Target, a PIN domain protein from Actinomycetes: MTQLPLFDTSALLAFIYEEPGADHVEQHLSDGGMISAVNWSELGQKILHQNLGWANISQQLKAVGLIVQPVTEEDAEVAALLWEAGDGLSIADRLCLSMGQRLGVPIITADKAWAKFPGVTVIR

Starting antibody Fv: VH: QVQLVQSGAEVKKPGASVKVSCKAFGYTFTDFFSHWVRQAPGQGLEWVGWIETGNGKTNYAQKFQGRVTMTRDTSISTAYMELSRLRSDDTAVYYCARGSEDIPVDAIWGQGTMVTVSS VL: DIQMTQSPSSVSASVGDRVTIACRASESVKMFVNWYQQRPGKAPQLLIYAGKRLLSGVPSRFSGSGSGTDFTLTINSLQPEDFATYYCQQSFLNSKTFGGGTKLEIK

The predicted pose of the binder on its target:
């Protein structure tokens, strides 16, 4: 396996907080990976004011080889095409799916609603 | 070019305090952590704590809670570690350390500061 | 704080030997273990971080492995400059605990 996977926010939260699927995320993450800048921002928001601290967590994730990827105009356009009323996918979710498609890499998530998309691995 | 330069050796009596400085060169001081690690003569490494140099937040090893204070002066890119109520078993070399820009772990170390506590 | 137990405490070896040093955490630290080399009278130097990632400039004869609680540092084909003391460190949580060290001596 030579491709780096793209993680969404839920997968990394599962890893950090030892939620169901944490070992599965650890297995994928051990060789590095990617996260969109939007998911990176969501992650930071959710762990800000936590005992572990965002500065410490972000340093450790980068140390294992997690790479923050910029969101492009193409990603935004594809994310707009993915929108469907009532599907429960946020703009950050659709940007992650768009980026994974553009980069041609597996996507790792803890959200079961993503199982219907090609190239997605649900860890729960 | 990235370098940490520490203050000179100190000799102290039990009950006193010591303040060790660590001046940073060649990087943006406020983007990183400054870690402090000590090593008693003939012994292993012991982590003392860290300070986030941008905001001053600290985290200390339980053993040093209440006796250690870590501070910084961002205007001169300098971190400090102060240890109070010194005991003879605080005799050690005290190191400051920082991760590199690309490797945010303790890759860059100061030269060490010997602190001797004797009656 | 997480305890890091390092073994052996010392090892004697010859140039060209393969040496393996073990480190065990009292609870899972995932892959977040660092390995340091310390030569006498010098500050420690980082060799490996995140369990297995080799710092740029460190010879490829050094390798790290493990995850969870059990970690190893392996030195293939020892060189004269490798005779030093080696420390593991967990860096997963805010506490950054070192192992007790392993002194590698020339036989």
């Amino acid at each position: 396996m030579t491709q780096l996977p793209l993680f969404d926010t839920s997968a990394l939260l599962a890893f950090i907080y030892e939620e169901p699927g944490a070992d599965h995320v650890e297995q994928h993450l051990s060789d590095g990976g990617m996260i969109s800048a939007v998911n990176w921002s969501e992650l930071g928001q959710k762990i800000l004011h936590q005992n572990l601290g965002w500065a410490n967590i972000s340093q450790q994730l980068k140390a294992v080889g997690l790479i923050v990827q910029p969101v492009t105009e193409e990603d935004a356009e594809v994310a707009a095409l993915l929108w469907e009323a009532g599907d429960g996918l946020s703009i950050a979710d659709r940007l992650c799916l768009s980026m994974g498609q553009r980069l041609g890499v597996p996507i790792i998530t803890a959200d079961k609603a993503w199982a219907k998309f090609p190239g997605v691995t649900v860890i729960r | 070019q990235v370098q940490l330069v520490q203050s000179g050796a100190e000799v102290k009596k039990p009950g006193a305090s010591v303040k060790v400085s660590c001046k940073a060169f060649g990087y943006t001081f406020t983007d990183f952590f400054s870690h402090w690690v000590r090593q008693a003569p003939g012994q292993g490494l012991e982590w003392v704590g860290w300070i986030e140099t941008g905001n001053g937040k600290t985290n200390y090893a339980q053993k040093f809670q209440g006796r250690v204070t870590m501070t910084r002066d961002t205007s001169i890119s300098t971190a400090y570690m102060e240890l109070s109520r010194l005991r003879s078993d605080d005799t050690a070399v005290y190191y400051c350390a920082r991760g590199s820009e690309d490797i945010p772990v303790d890759a860059i170390w100061g030269q060490g500061t010997m602190v001797t506590v004797s009656s | 704080d997480i305890q890091m137990t390092q073994s052996p405490s010392s090892v004697s070896a010859s140039v060209g030997d393969r040496v393996t040093i073990a480190c065990r955490a009292s609870e899972s630290v995932k892959m977040f273990v660092n390995w340091y080399q310390q030569r006498p009278g010098k500050a420690p130097q980082l060799l490996i971080y995140a369990g297995k990632r080799l710092l740029s400039g460190v010879p490829s004869r050094f390798s790290g492995s493990g995850s969870g609680t059990d970690f190893t540092l392996t030195i293939n084909s020892l060189q004269p400059e490798d005779f030093a003391t080696y420390y593991c460190q967990q860096s997963f949580l805010n506490s950054k605990t070192f192992g007790g060290g392993t002194k590698l001596e020339i036989k």

The site was mostly helical, covering target F15 to E18, parts of E26 to G32, and most of L52 to G65. Light-chain M31 and F32 lay against target F15 and V64, flanked by salt bridges from light-chain K30 to target E18 and light-chain K52 to target D31. Heavy-chain F33 and P104 rested along the target helix bearing A55, Q59 and A63.

Numbering is sequential along each chain. All structures and binding outcomes here were predicted by a model, and none was measured in an experiment.

Heavy-chain E52Y+P104I with light-chain K52N scored far below the starting parent. The edits replaced a glutamate that only grazed target A55, the proline against target Q59 and A63, and the lysine paired with target D31. Asparagine cannot keep that salt bridge, but no reliable pose emerged, so the blame could not be divided.

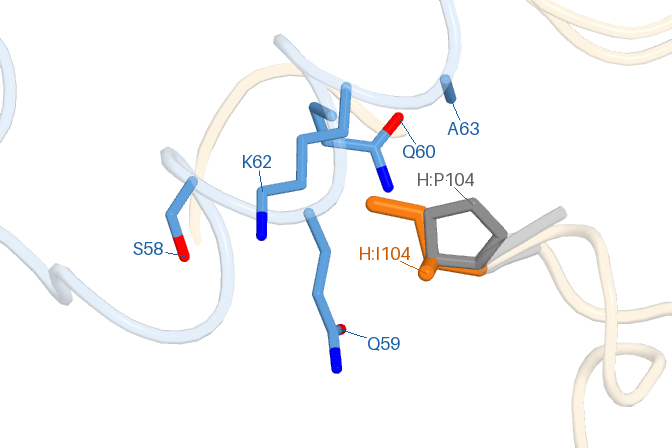
Heavy-chain P104I beside target S58, Q59, Q60, K62 and A63, with the old side chain gray, the new one orange and target residues blue. Only one of the repeated predictions is pictured each time, with dashes for its possible hydrogen bonds; a bond that most other predictions lack is treated as absent in the text.

Heavy-chain G99P also scored far below the parent. This CDR-H3 glycine had no stable contact with the target, yet the complex could not be placed reliably without it. Proline restricts the backbone, so it may have ruled out a loop shape that glycine allowed.

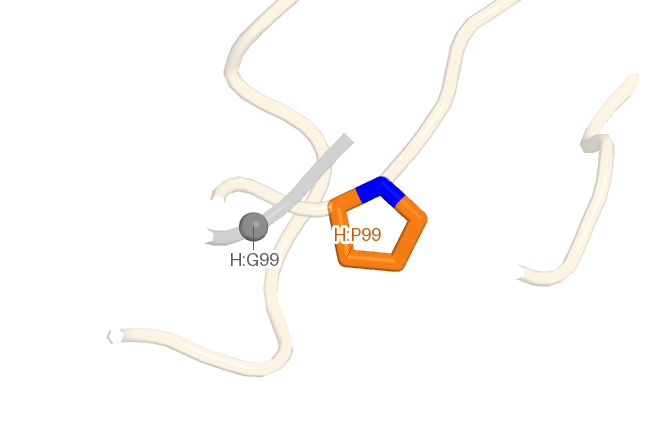
Heavy-chain G99P, with no target residue near enough to draw.

Combining heavy-chain P104T with light-chain K30F+K96N gave a design that scored far below the parent. Besides changing the proline, it removed the light-chain K30 charge facing target E18 and the light-chain K96 side chain that hydrogen-bonded to target N56. Phenylalanine is a poor partner for a carboxylate, though the uncertain pose left that explanation untested.

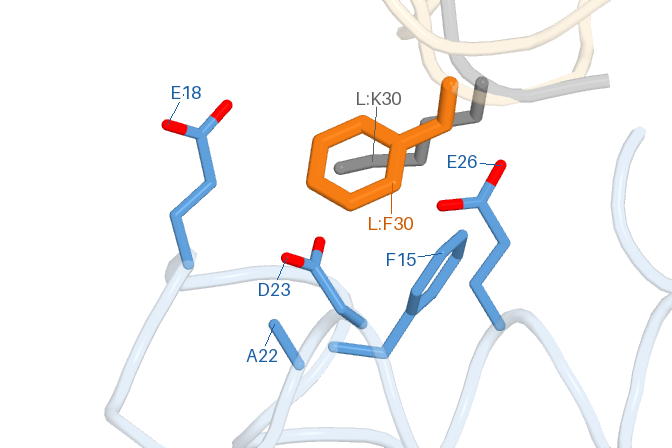
Light-chain K30F with target F15, E18, A22, D23 and E26.

Heavy-chain F33P+P104F with light-chain K96L scored below the parent. Both heavy-chain residues touching target Q59 changed at once, and leucine could not supply lysine's hydrogen bond to target N56. There was no dependable structure to show where the new side chains went.

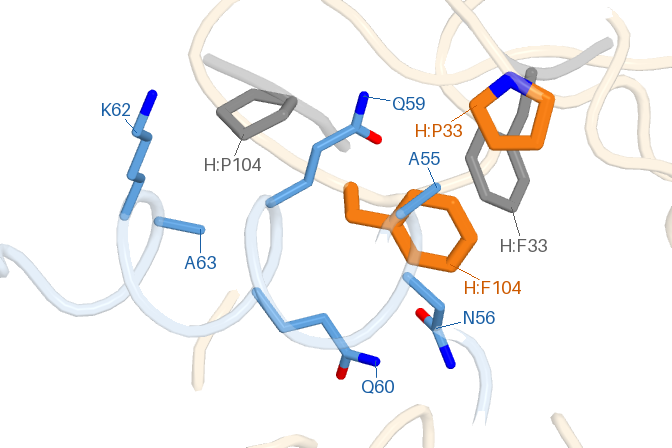
Heavy-chain F33P+P104F with target A55, N56, Q59, Q60, K62 and A63.

With light-chain A50V+K52S+N94F, the design scored far below the parent. The alanine had brushed target A63 and V64, the lysine had paired with target D31, and the asparagine had hydrogen-bonded to the backbone of target N51. Crowding and lost polar contacts were both plausible causes, but the pose was unresolved.

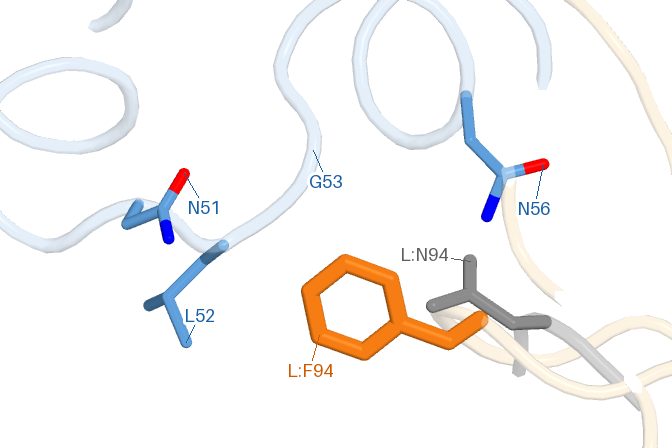
Light-chain N94F with target N51, L52, G53 and N56.

Light-chain V29A scored far above the parent and took its place. Neither valine nor alanine made steady contact with the target from this CDR-L1 position. Neighboring light-chain K30 gained contact with target I16, while light-chain S91 lost its backbone hydrogen bond to target Q60 and light-chain L93 came away from target L52. The smaller side chain may have let the loop settle differently, though these shifts hardly explained so large a gain.

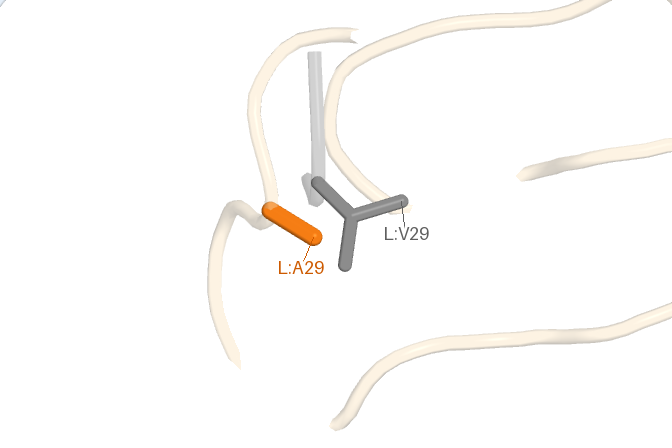
Light-chain V29A, with no target residue within drawing range.

Heavy-chain V105I with light-chain Y49N+F92W scored far below the new parent. The valine had only skimmed target Q60, the framework tyrosine had rested on target A63, and the phenylalanine's backbone had hydrogen-bonded to target N56. Removing one aromatic ring and enlarging another may have spoiled the fit, but no trustworthy pose was available to check.

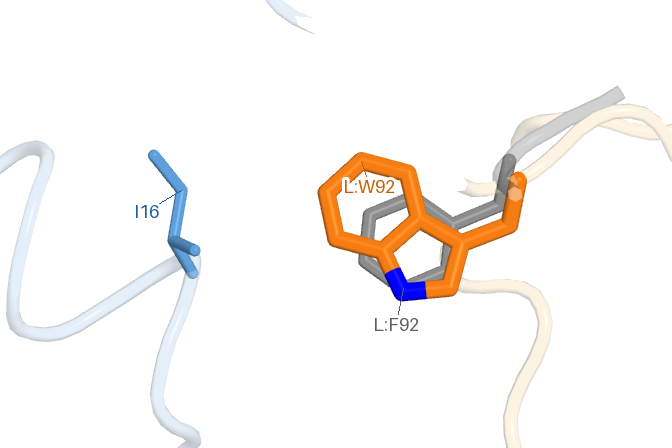
Light-chain F92W beside target I16.

The light-chain L93G design scored below the parent. Leucine had made only marginal contact with target N56, whereas glycine formed a backbone hydrogen bond to it. Heavy-chain E101 also gained a salt bridge to target K62, and light-chain S28 a hydrogen bond to target E18. These gains did not explain the drop, which might have reflected a floppier CDR-L3.

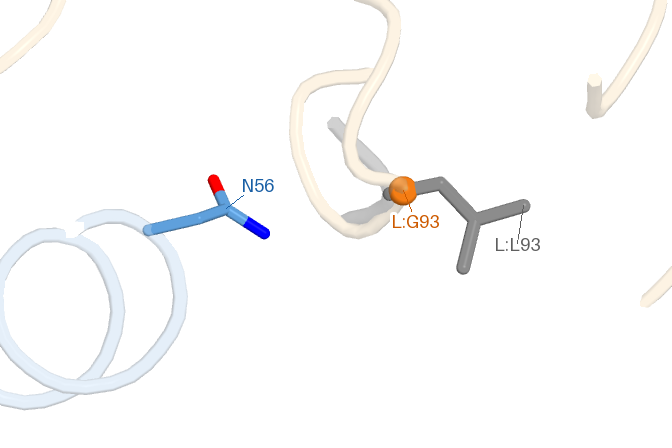
Light-chain L93G beside target N56.

Heavy-chain F33L with light-chain F32N+S91N scored far below the parent. Heavy-chain F33 had covered target A55, N56 and Q59, light-chain F32 had covered target F15, Q60 and V64, and light-chain S91 had hydrogen-bonded to target Q60. A small polar asparagine probably suited the greasy target F15/V64 patch poorly, although the pose was unreliable and no edit was isolated.

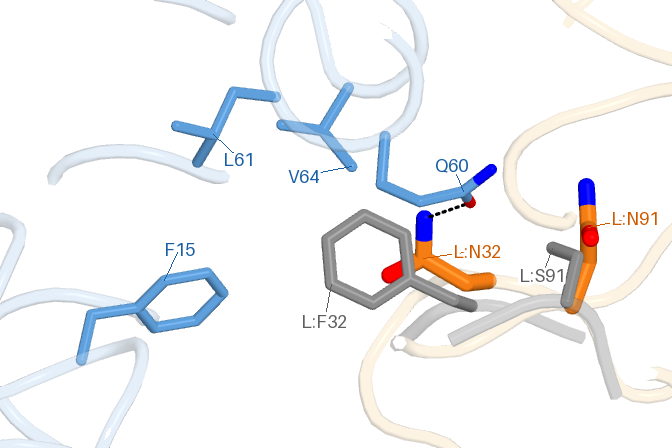
Light-chain F32N+S91N with target F15, Q60, L61 and V64.

On its own, heavy-chain P104T scored far below the parent. Proline had sat against target Q59 and A63, while threonine held no lasting contact. This suggested that CDR-H3 needed a side chain here able to stay against the helix.

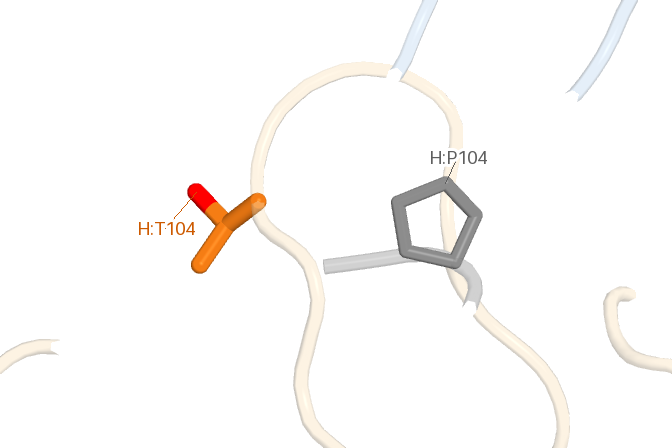
Heavy-chain P104T, with the old binder overlaid on the new pose and no target residue close enough to draw.

Heavy-chain F33P alone scored below the parent. Proline kept the contact with target Q59 but not those with A55 and N56, probably for lack of reach. The light chain also lost its K30 contact with target I16 and its hydrogen bonds from S67 to target E26 and from F92 to target N56, although light-chain L93 gained a backbone bond to that asparagine.

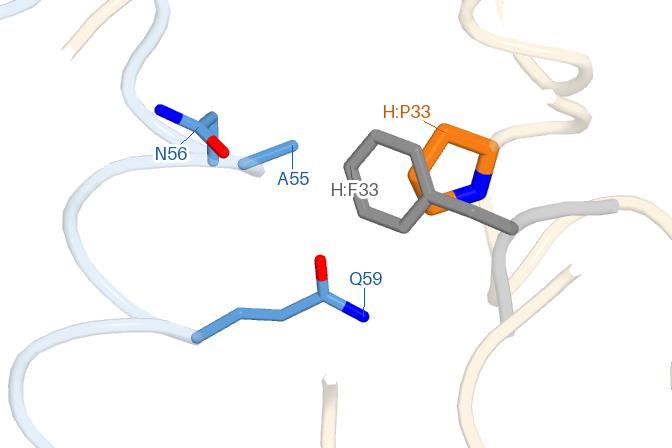
Heavy-chain F33P with target A55, N56 and Q59.

Heavy-chain I103T+P104Y with light-chain K30R scored above the parent, and all three edits were carried forward. The tyrosine kept the contacts with target Q59 and A63 and extended to K62, while the threonine just reached target A63. The arginine retained target F15 and the E18 salt bridge, and traded packing against target I16 for a hydrogen bond to its backbone.

Elsewhere, light-chain S28 and S91 gained hydrogen bonds to target E18 and N56 respectively, and light-chain F92 met target I16. A broad ring on the helix and arginine's extra hydrogen-bond donors could both have helped, but neither was tested alone.

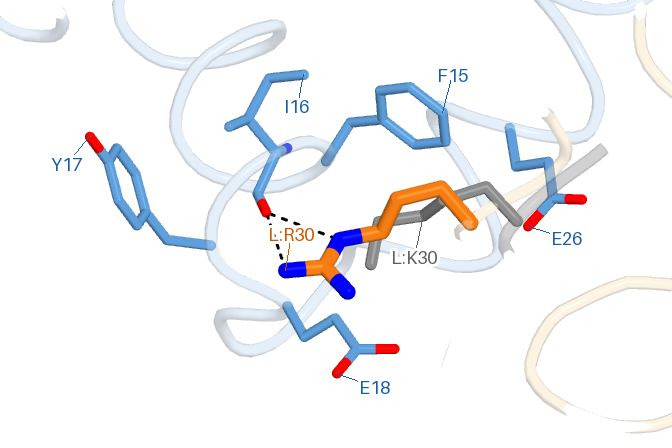
Light-chain K30R with target F15, I16, Y17, E18 and E26.

Heavy-chain S100D+D106N with light-chain V33L scored about level with this parent, which was retained. None of these positions engaged the target steadily before or after. Packing was lost between light-chain A50 and target V64 and between light-chain K52 and target S30, at no clear net cost.

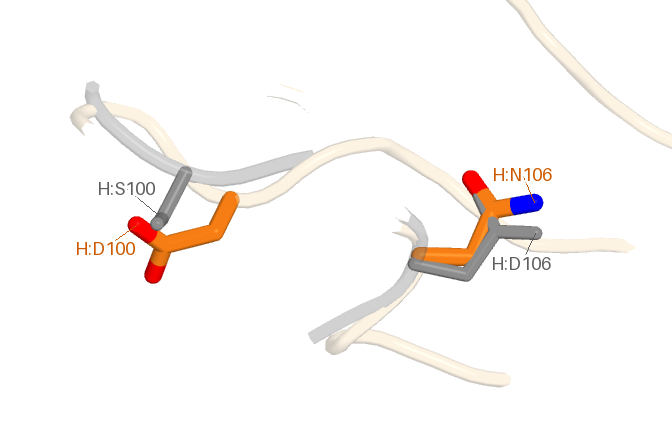
Heavy-chain S100D+D106N, with no target residue close enough to show.

Light-chain F92V scored far below the parent. The phenylalanine had nestled against target I16 and I57 while its backbone bonded to target N56. Valine gave no convincing pose, perhaps because it was too short to span the two isoleucines. Since tryptophan had also fared poorly, albeit among other edits, shape may have mattered more than bulk.

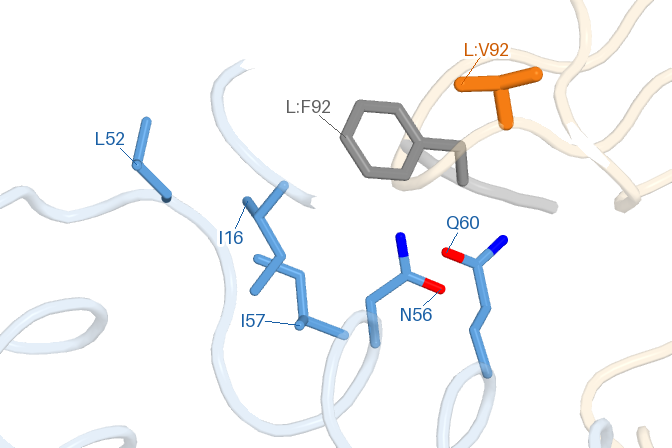
Light-chain F92V with target I16, L52, N56, I57 and Q60.

The best design carried heavy-chain I103T+P104Y and light-chain V29A+K30R. It scored far above the start and had a confidently predicted interface.

Its sequence: VH: QVQLVQSGAEVKKPGASVKVSCKAFGYTFTDFFSHWVRQAPGQGLEWVGWIETGNGKTNYAQKFQGRVTMTRDTSISTAYMELSRLRSDDTAVYYCARGSEDTYVDAIWGQGTMVTVSS VL: DIQMTQSPSSVSASVGDRVTIACRASESARMFVNWYQQRPGKAPQLLIYAGKRLLSGVPSRFSGSGSGTDFTLTINSLQPEDFATYYCQQSFLNSKTFGGGTKLEIK

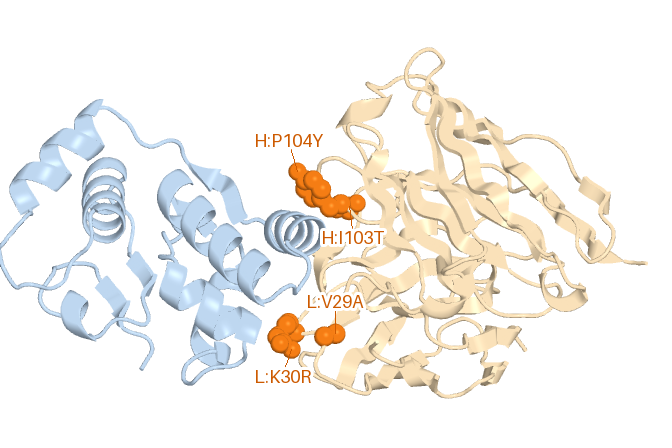
The final complex, with the target pale blue, the binder pale orange and side chains that differ from the start as orange spheres.

Overall, the predictions favored a hydrophobic light-chain center, with M31 and F32 over target F15 and V64, and F92 against target I16 and I57. Around it, they favored positive light-chain R30 and K52 facing target E18 and D31, and a hydrogen-bond donor at light-chain 96 for target N56, though those positions changed only in combinations. On the heavy chain, the best arrangement laid aromatic F33 and Y104 along the target helix from A55 to A63. Away from direct contact, small alanine was strongly preferred to valine at light-chain 29.

The clearest things to avoid were valine at light-chain 92, threonine at heavy-chain 104, proline at heavy-chain 33 or 99, and glycine at light-chain 93, where extra polar contacts did not bring better predicted binding.